Antibody variants against an archaeal DjlA domain protein

The target is an archaeal co-chaperone DjlA N-terminal domain-containing protein: MGEIHITNLSSVSMNEGTLDTVGVFRGATTLALQDGHLDDQEMRILARLSHALRLEDGTPVRVYEDIMATRDSDPGRVITRSEAMLAYGQVLEAYCTISEPSQEAALLLSYMRAVFDINETEHREFVRSVDRHLEQVVHRNVAAQLRTTIDDAIELVTNPLQNLRIKK

The starting antibody Fv, with heavy (HC) and light (LC) chains each numbered sequentially: VH: QITLKESGPTLVKPTQTLTLTCTFSGFSLSTSDVAISWIRQPPGKALEWLASIWSFGIAGNNPSLKSRLTVTKDTSKNQVVLTMTNMDPVDTATYYCARKGYDDDNSDYSMIWGQGTLVTVSS VL: DIQMTQSPSSLSTSVGDRVTITCRASQDISNRLAWYQQKPGKAPKLLIYAASNLQSGVASRFSGSGSGTDFTFTISSLQPEDVATYFCQQRKSVSLTFGQGTKLEIK

Computed backbone of the complex, before any changes:
């Protein structure tokens, strides 16, 4: 995993005082579109994020259109710390259900950790919680495939985000 | 049980617009990682992906057909609608809708297909 | 767009024989490949997912291998009910693409 650079801050929502649902989703979507392509795994993560943020029907499409038109998006609901924690957990679970996730999907998870300001202790607790849940609900052969993804999720968050300027 | 069924005209004339509806049950489009995909198969030929729409409303279209395709959803009716303009006899195919998601055998590759509907394009 | 090149396009062989079908992707797709069986007038049936995992309820004579760009599907001992068209599908991109298919017949 290489160093992550965000070279177009106007395309990524960096709200130093307030974090809102539309801004978070827009930032994630902008990052995913950075190379001009969306892979299947990124789409699944973005769909889970939209659900976790409780975005209204039509909002994700409008945000996508705003990005493509280089147009600002209206802000959404302000996110509390509790809501950010819940949303991160749901996004992490979606990531951990992916067999051999792409670097682009891993980058998106790292971005979400930075945006929600999830520290190392919180992240490890989320990973352990997701691991226990998946062991209980998936077939054993599927669980074995997901072990690598879960282990890599622990390591991912210690490396790629050190150079990002996305801080609260 | 999850099911999907394609409905719409079985015969269209060249230049007409085809509208197909995928009606599904056993799941909701509000599920965060669900997509509905449209795939067609001309008689005796390979499957061709047309478009997908994810639960959050963003869609992707086959680039070779992009200007001809529109996919929309109606979550309250458990329906997804495909519209394809300027039909031509080469578009004669069986059209399938399919659910693309995680929870069939807990794998990324789960795909539950409708029965398909043959659409014939002729004058 | 990720092109899937499948070989052979058709194959005629005897019951009990080993059948091998290959797919090559135009770029690295990791293990994001599925194999399907399709009989006339029916929707495709998933056999193998993530290149090598046997779908629940599928006979153990079917197997898959490969990663990256080169993938192989095998029927260890052909049975009469295996007459069908087989094809691969990549699932790496949202722009799904399929191999052109291999029509399998019995002599």
């Amino acid at each position: 995993m290489g160093e992550i650079h965000i070279t177009n801050l106007s395309s990524v929502s960096m709200n130093e005082g307030t974090l809102d649902t539309v801004g978070v989703f827009r930032g994630a979507t902008t990052l995913a579109l950075q190379d001009g392509h969306l892979d299947d795994q990124e789409m699944r993560i973005l769909a889970r994020l939209s659900h976790a943020l409780r975005l209204e029907d039509g909002t994700p499409v409008r945000v996508y259109e705003d990005i493509m038109a280089t147009r600002d998006s209206d802000p959404g609901r302000v996110i509390t710390r509790s809501e950010a924690m819940l949303a991160y957990g749901q996004v992490l679970e979606a990531y951990c259900t992916i067999s051999e996730p792409s670097q682009e999907a891993a980058l998106l998870l790292s971005y979400m950790r930075a945006v929600f300001d999830i520290n190392e202790t919180e992240h490890r607790e989320f990973v352990r919680s997701v691991d226990r849940h998946l062991e209980q609900v998936v077939h054993r052969n599927v669980a074995a495939q997901l072990r690598t993804t879960i282990d890599d999720a622990i390591e991912l968050v210690t490396n790629p985000l050190q150079n990002l300027r996305i801080k609260k | 049980q999850i099911t999907l069924k394609e409905s719409g005209p079985t015969l269209v004339k060249p230049t007409q617009t085809l509208t197909l509806t995928c009606t599904f049950s056993g799941f909701s489009l509000s599920t965060s990682d669900v997509a509905i995909s449209w795939i067609r198969q001309p008689p005796g030929k390979a499957l061709e992906w047309l478009a997908s729409i994810w639960s959050f409303g963003i869609a992707g279209n086959n680039p070779s057909l992009k200007s001809r395709l529109t996919v929309t959803k109606d979550t309250s009716k458990n329906q997804v609608v495909l519209t394809m303009t300027n039909m031509d006899p080469v578009d004669t195919a069986t059209y399938y809708c399919a659910r693309k998601g995680y929870d069939d055998d807990n794998s990324d590759y789960s795909m539950i297909w409708g029965q398909g509907t043959l659409v014939t394009v002729s004058s | 767009d990720i092109q899937m090149t499948q070989s052979p396009s058709s194959l005629s062989t005897s019951v009990g024989d080993r059948v091998t079908i290959t797919c090559r992707a135009s770029q690295d797709i990791s293990n994001r490949l599925a194999w399907y069986q399709q009989k006339p007038g029916k929707a495709p049936k998933l056999l193998i997912y993530a290149a090598s995992n046997l779908q629940s309820g599928v006979a153990s004579r079917f197997s898959g291998s490969g990663s990256g760009t080169d993938f192989t599907f095998t029927i260890s001992s052909l049975q009469p009910e295996d007459v069908a068209t087989y094809f691969c599908q990549q699932r790496k991109s949202v722009s799904l693409t399929f191999g052109q298919g291999t029509k399998l017949e019995i002599k």

Every structure here is a computed model, and every binding outcome is predicted from those models rather than measured.

1. HC F56Y adds a hydroxyl to a ring nestled among target Phe25, Met43, Leu46, Ala47, Ser50 and Pro60. What is your call: keep, cut or indifferent? Cut; predicted binding is far worse, and the start remains the parent. No reliable binding position emerges, probably because this largely nonpolar pocket has neither room nor a partner for the hydroxyl.

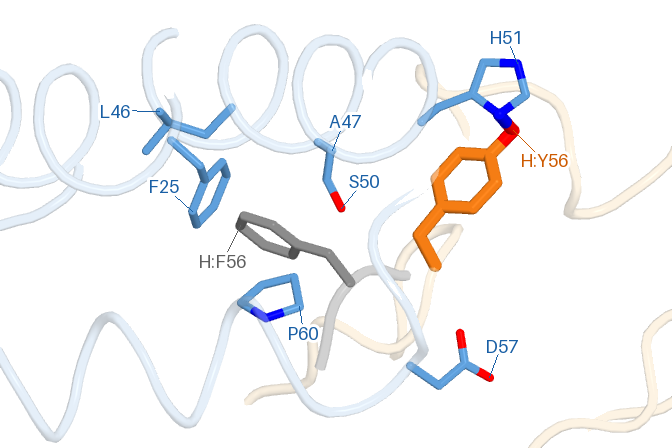
HC F56Y, with the old side chain gray, the new one orange, and target Phe25, Leu46, Ala47, Ser50 and Pro60 blue. These views use one predicted model apiece and draw its polar contacts as dashes; a bond that most other predictions lack is treated as absent in the text.

2. HC S55K replaces a serine that only grazes target Ala47. Is that a help, a hindrance or neither? A large hindrance to predicted binding, so the parent stays. The complex becomes uncertain; a long, positive lysine may crowd the target helix or repel its Arg48.

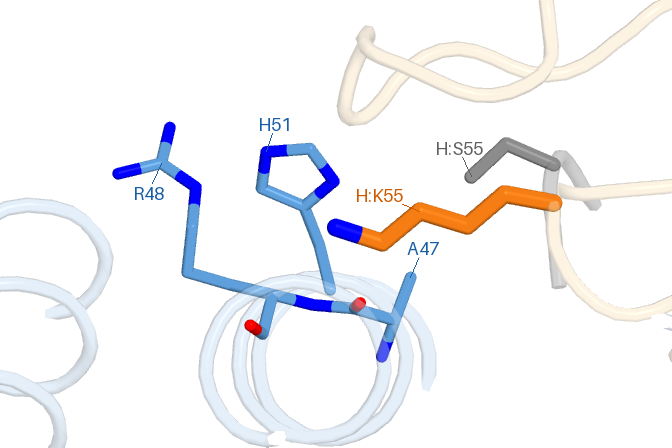
HC S55K overlaid on the parent's pose, beside target Ala47, Arg48 and His51.

3. Now combine HC S32D, LC K92F and LC V94F. HC Ser32 brushes target His51, LC Lys92 shares a backbone hydrogen bond with target Asp40, and LC Val94 rests against target Asp39 and Asp40. Which way does binding move? Sharply downward in the prediction, and all three are dropped. There is no dependable complex to inspect. Bulky rings may suit this acidic patch poorly, but no single change can be blamed.

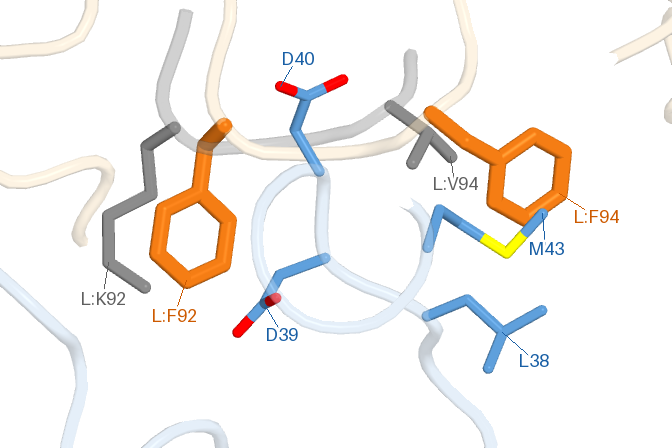
LC V94F and LC K92F near target Leu38, Asp39, Asp40 and Met43.

4. HC D33E lengthens an acid that forms salt bridges with target Arg44 and Arg48, while HC W54M replaces a ring lying against target Met43. Would the pair be a gain or a loss? A large predicted loss, so neither is kept. The antibody cannot be placed with confidence. Charge and hydrophobic character are retained, which suggests that length or shape matters at one or both sites.

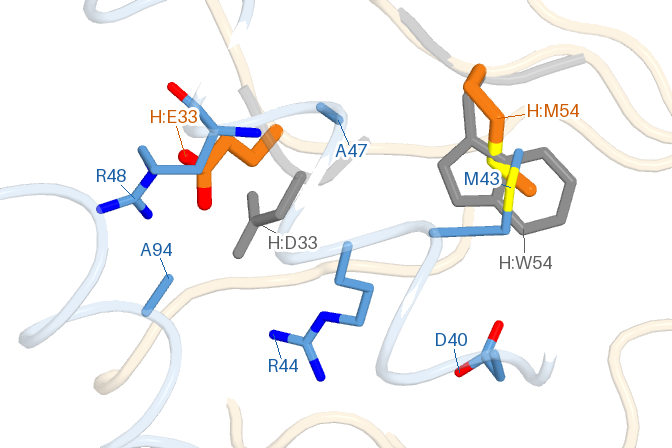
HC D33E and HC W54M overlaid on the parent's pose, with target Met43, Arg44 and Arg48.

5. HC Y102N removes a ring resting on target Arg44, and LC R32Y replaces an arginine hydrogen-bonded to the backbone of target Ser99 and Glu100. Does binding go down? No, it is predicted to rise, and this design becomes the parent. HC Asn102 hydrogen-bonds to target Arg44, and LC Tyr32 to target Gln41 and the Glu100 backbone. Together these bonds may outweigh two lost contacts, LC Asn31 with target Glu100 and LC Asn53 with target Gln145.

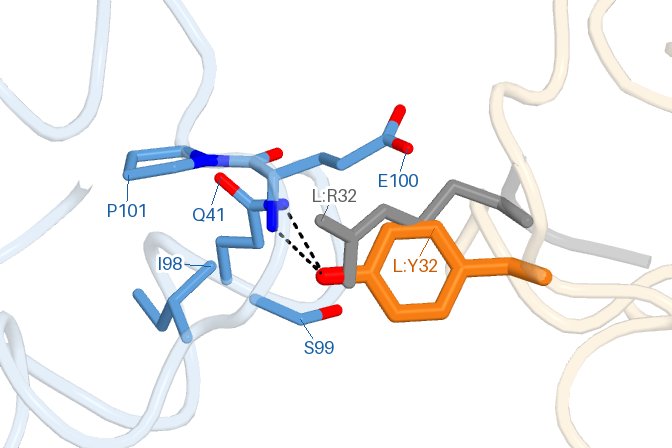
LC R32Y with target Gln41, Ser99 and Glu100.

6. LC Y32R undoes that tyrosine, with its bonds to target Gln41 and Glu100. Alongside come HC S107D, at a serine without steady target contact, and LC S93D, at one grazing target Asp40. Keep, cut or indifferent? Keep; modeled binding improves, giving a new parent. LC Arg32 hydrogen-bonds to target Ser99, though it lies near the like charge of target Arg44, and LC Asn31 again meets target Glu100. LC Asp93 only skims target Leu38, Asp39 and Asp40, and HC Asp107 has no lasting partner, so the contacts do not clearly explain the gain.

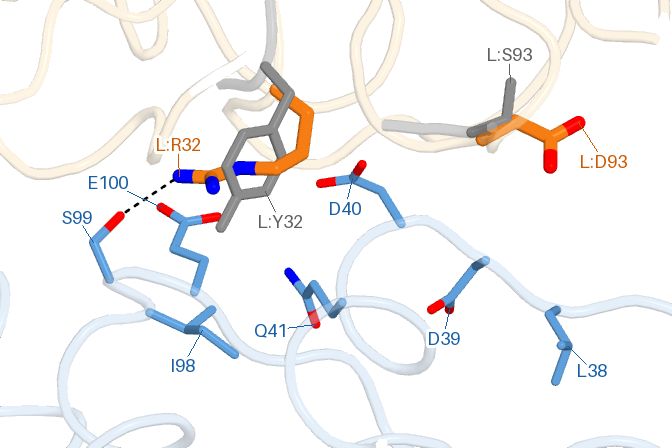
LC Y32R and LC S93D with target Leu38, Asp39, Asp40, Gln41, Ser99 and Glu100.

7. Consider HC D104T with LC V94F. HC Asp104 lies against target Ile98 and Ser99 and hydrogen-bonds to the latter; LC Val94 lightly touches target Leu38, Asp39, Asp40 and Met43. Your verdict: help, hindrance or neither? A severe predicted hindrance, and the parent stands. No trustworthy arrangement is found. Both designs containing LC Phe94 fare badly, hinting at crowding, although each carries other changes.

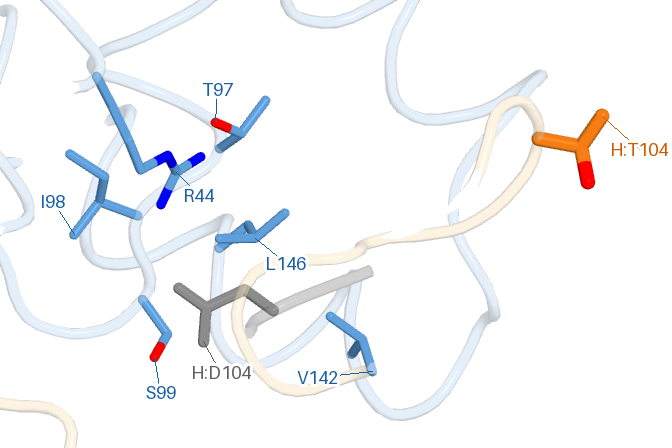
HC D104T overlaid on the parent's pose, near target Arg44, Thr97, Ile98 and Ser99.

8. HC D33Y replaces the acid paired with target Arg44 and Arg48. With it come LC S30N, at a serine hydrogen-bonded to target Glu100, and LC N31S, at an asparagine contacting target Ser99 and Glu100. In which direction does binding go? Steeply downward, by prediction, so the set is discarded. The antibody shifts: HC Tyr33 meets target Ala47, Arg48 and His51, while the two LC positions largely let go. HC Asp108 picks up target Arg44 and Ser99 as HC Asn102 and Asp104 lose bonds to them. Losing the HC Asp33 salt bridges plausibly contributes.

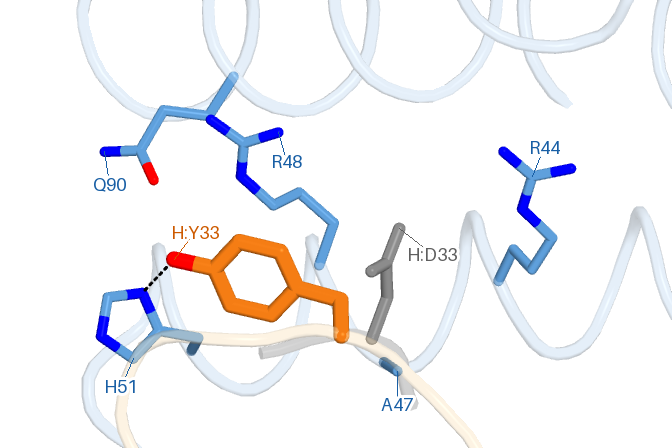
HC D33Y with target Arg44, Ala47, Arg48 and His51.

9. LC R91Y exchanges an arginine in glancing contact with target Asp40. Gain or loss? Neither; predicted binding is about the same, and the parent is retained. The tyrosine is just as marginal a contact. Elsewhere HC Asp104 releases target Ile98 and Ser99, while the HC Asp108 backbone bonds to target Arg44, perhaps an even trade.

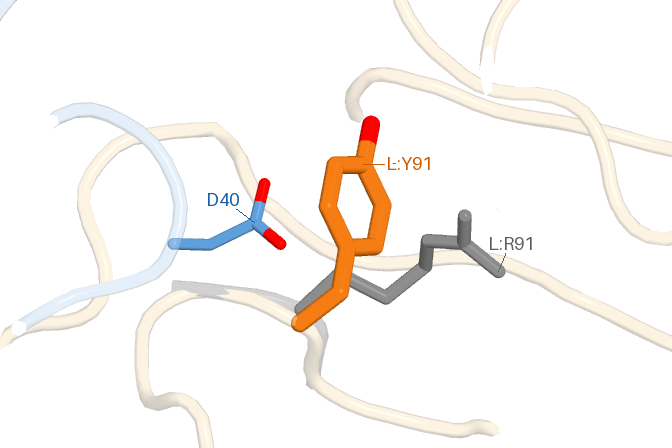
LC R91Y beside target Asp40.

10. HC W54L shrinks the side chain covering target Met43, and HC D107I replaces an acid with no steady target partner. Does binding fall? Yes, a long way in the prediction, and both are rejected. The model offers no convincing complex. Losing the broad tryptophan surface is the likelier cause, though the lost charge could also matter.

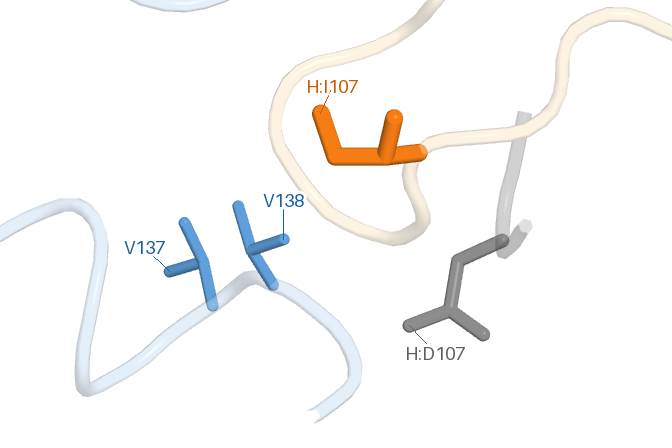
HC D107I overlaid on the parent's pose, near target Val137 and Val138.

11. Take HC W54V, LC N31Y and LC K92Y together. HC Trp54 covers target Met43, LC Asn31 contacts target Ser99 and Glu100, and LC Lys92 has a salt bridge to target Asp39 and a backbone bond to Asp40. Keep, cut or indifferent? Cut; expected binding is far worse, and the docking is unresolved. Every design replacing HC Trp54 has suffered, suggesting that its ring matters, although it is never changed alone.

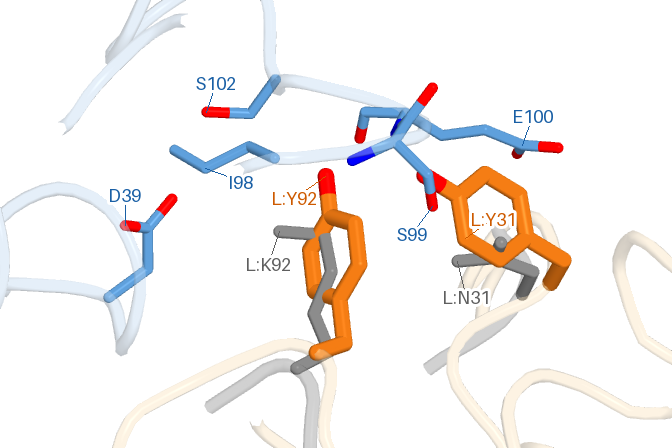
LC K92Y and LC N31Y overlaid on the parent's pose, with target Asp39, Ser99 and Glu100.

12. HC G60P puts a rigid residue in place of a flexible glycine that makes no consistent target contact. Help, hindrance or neither? A help to predicted binding, and this becomes the parent. The proline settles against target Met43, HC Trp54 extends onto target Asp40 and Arg44, and HC Asp104 gains a salt bridge to that arginine. The bridge from HC Lys73 to target Asp57 disappears. Proline probably adds nonpolar surface and may steady its loop.

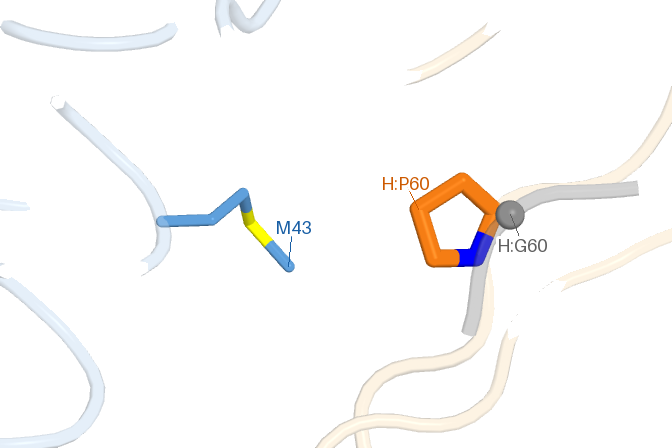
HC G60P beside target Met43.

13. HC S32Q lengthens a serine that now sits against target Ala47 and Arg48, hydrogen-bonding to the arginine. Which way does binding move? Hardly at all in the prediction, so the serine stays. Glutamine holds no steady target contact, while LC Val94 gains a backbone hydrogen bond with target Leu38. The serine's contacts may be worth little, or the new bond may compensate.

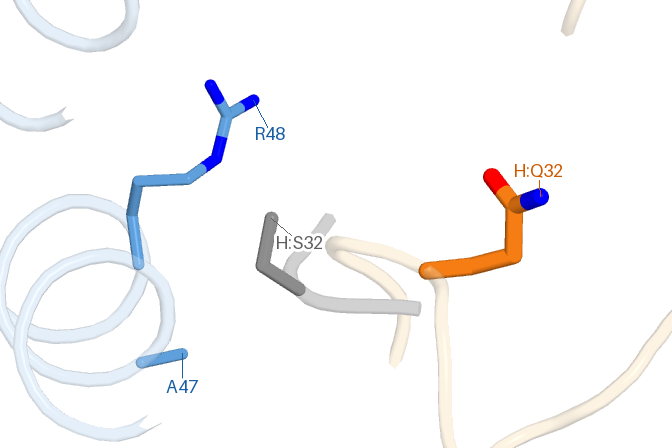
HC S32Q with target Ala47 and Arg48.

14. HC D33Q puts a neutral amide in place of the acid bridging to target Arg48. Would that be a gain or a loss? A predicted loss, leaving the parent in place. Glutamine hydrogen-bonds to target Thr97 instead, and HC Pro60 loses contact with target Met43. A neutral hydrogen bond seems a poor substitute for the charge pair.

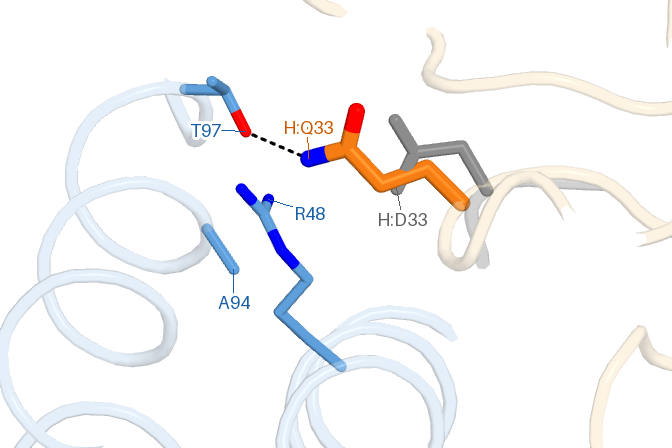
HC D33Q with target Arg48, Ala94 and Thr97.

The best of the series is design 12, with a confidently modeled interface and far better predicted binding than the start. It carries HC G60P, HC Y102N, HC S107D and LC S93D: VH: QITLKESGPTLVKPTQTLTLTCTFSGFSLSTSDVAISWIRQPPGKALEWLASIWSFGIAPNNPSLKSRLTVTKDTSKNQVVLTMTNMDPVDTATYYCARKGNDDDNDDYSMIWGQGTLVTVSS VL: DIQMTQSPSSLSTSVGDRVTITCRASQDISNRLAWYQQKPGKAPKLLIYAASNLQSGVASRFSGSGSGTDFTFTISSLQPEDVATYFCQQRKDVSLTFGQGTKLEIK

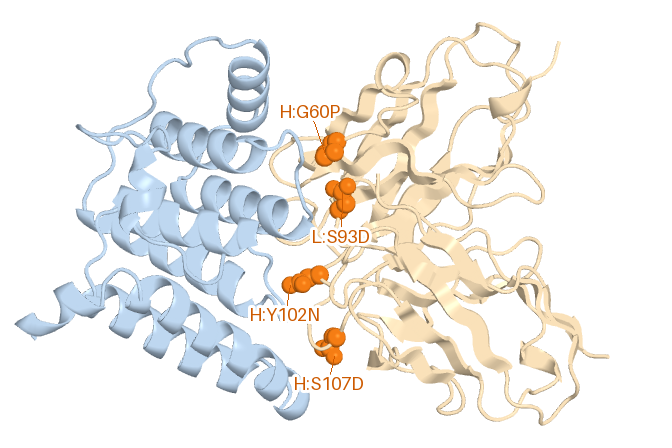
The whole final complex, with the target pale blue, the antibody pale orange and side chains that differ from the start as orange spheres.

What, then, does this target want? The predictions favor nonpolar cover around target Met43: HC Phe56 in the adjoining pocket, HC Trp54 and HC Pro60 alongside, and HC Ile58 reaching target Pro60, Val61 and Tyr64. Single changes support the phenylalanine and proline most directly.

Around that core, they favor matched charges and hydrogen bonds. Target Arg48 takes the short acid HC Asp33, and target Arg44 takes HC Asn102 and Asp104. Target Asp39 and Asp40 pair with LC Lys92 and HC Lys100, with compact LC Val94 nearby and LC Asp93 bonding to target His37. Polar LC Ser30, Asn31 and Arg32 meet the target loop at Ser99 and Glu100.

The predictions argue against tyrosine at HC 56, lysine at HC 55 and neutralizing HC 33. Less certainly, because the changes come in groups, they disfavor shrinking HC Trp54 or putting aromatic rings at LC 92 and 94.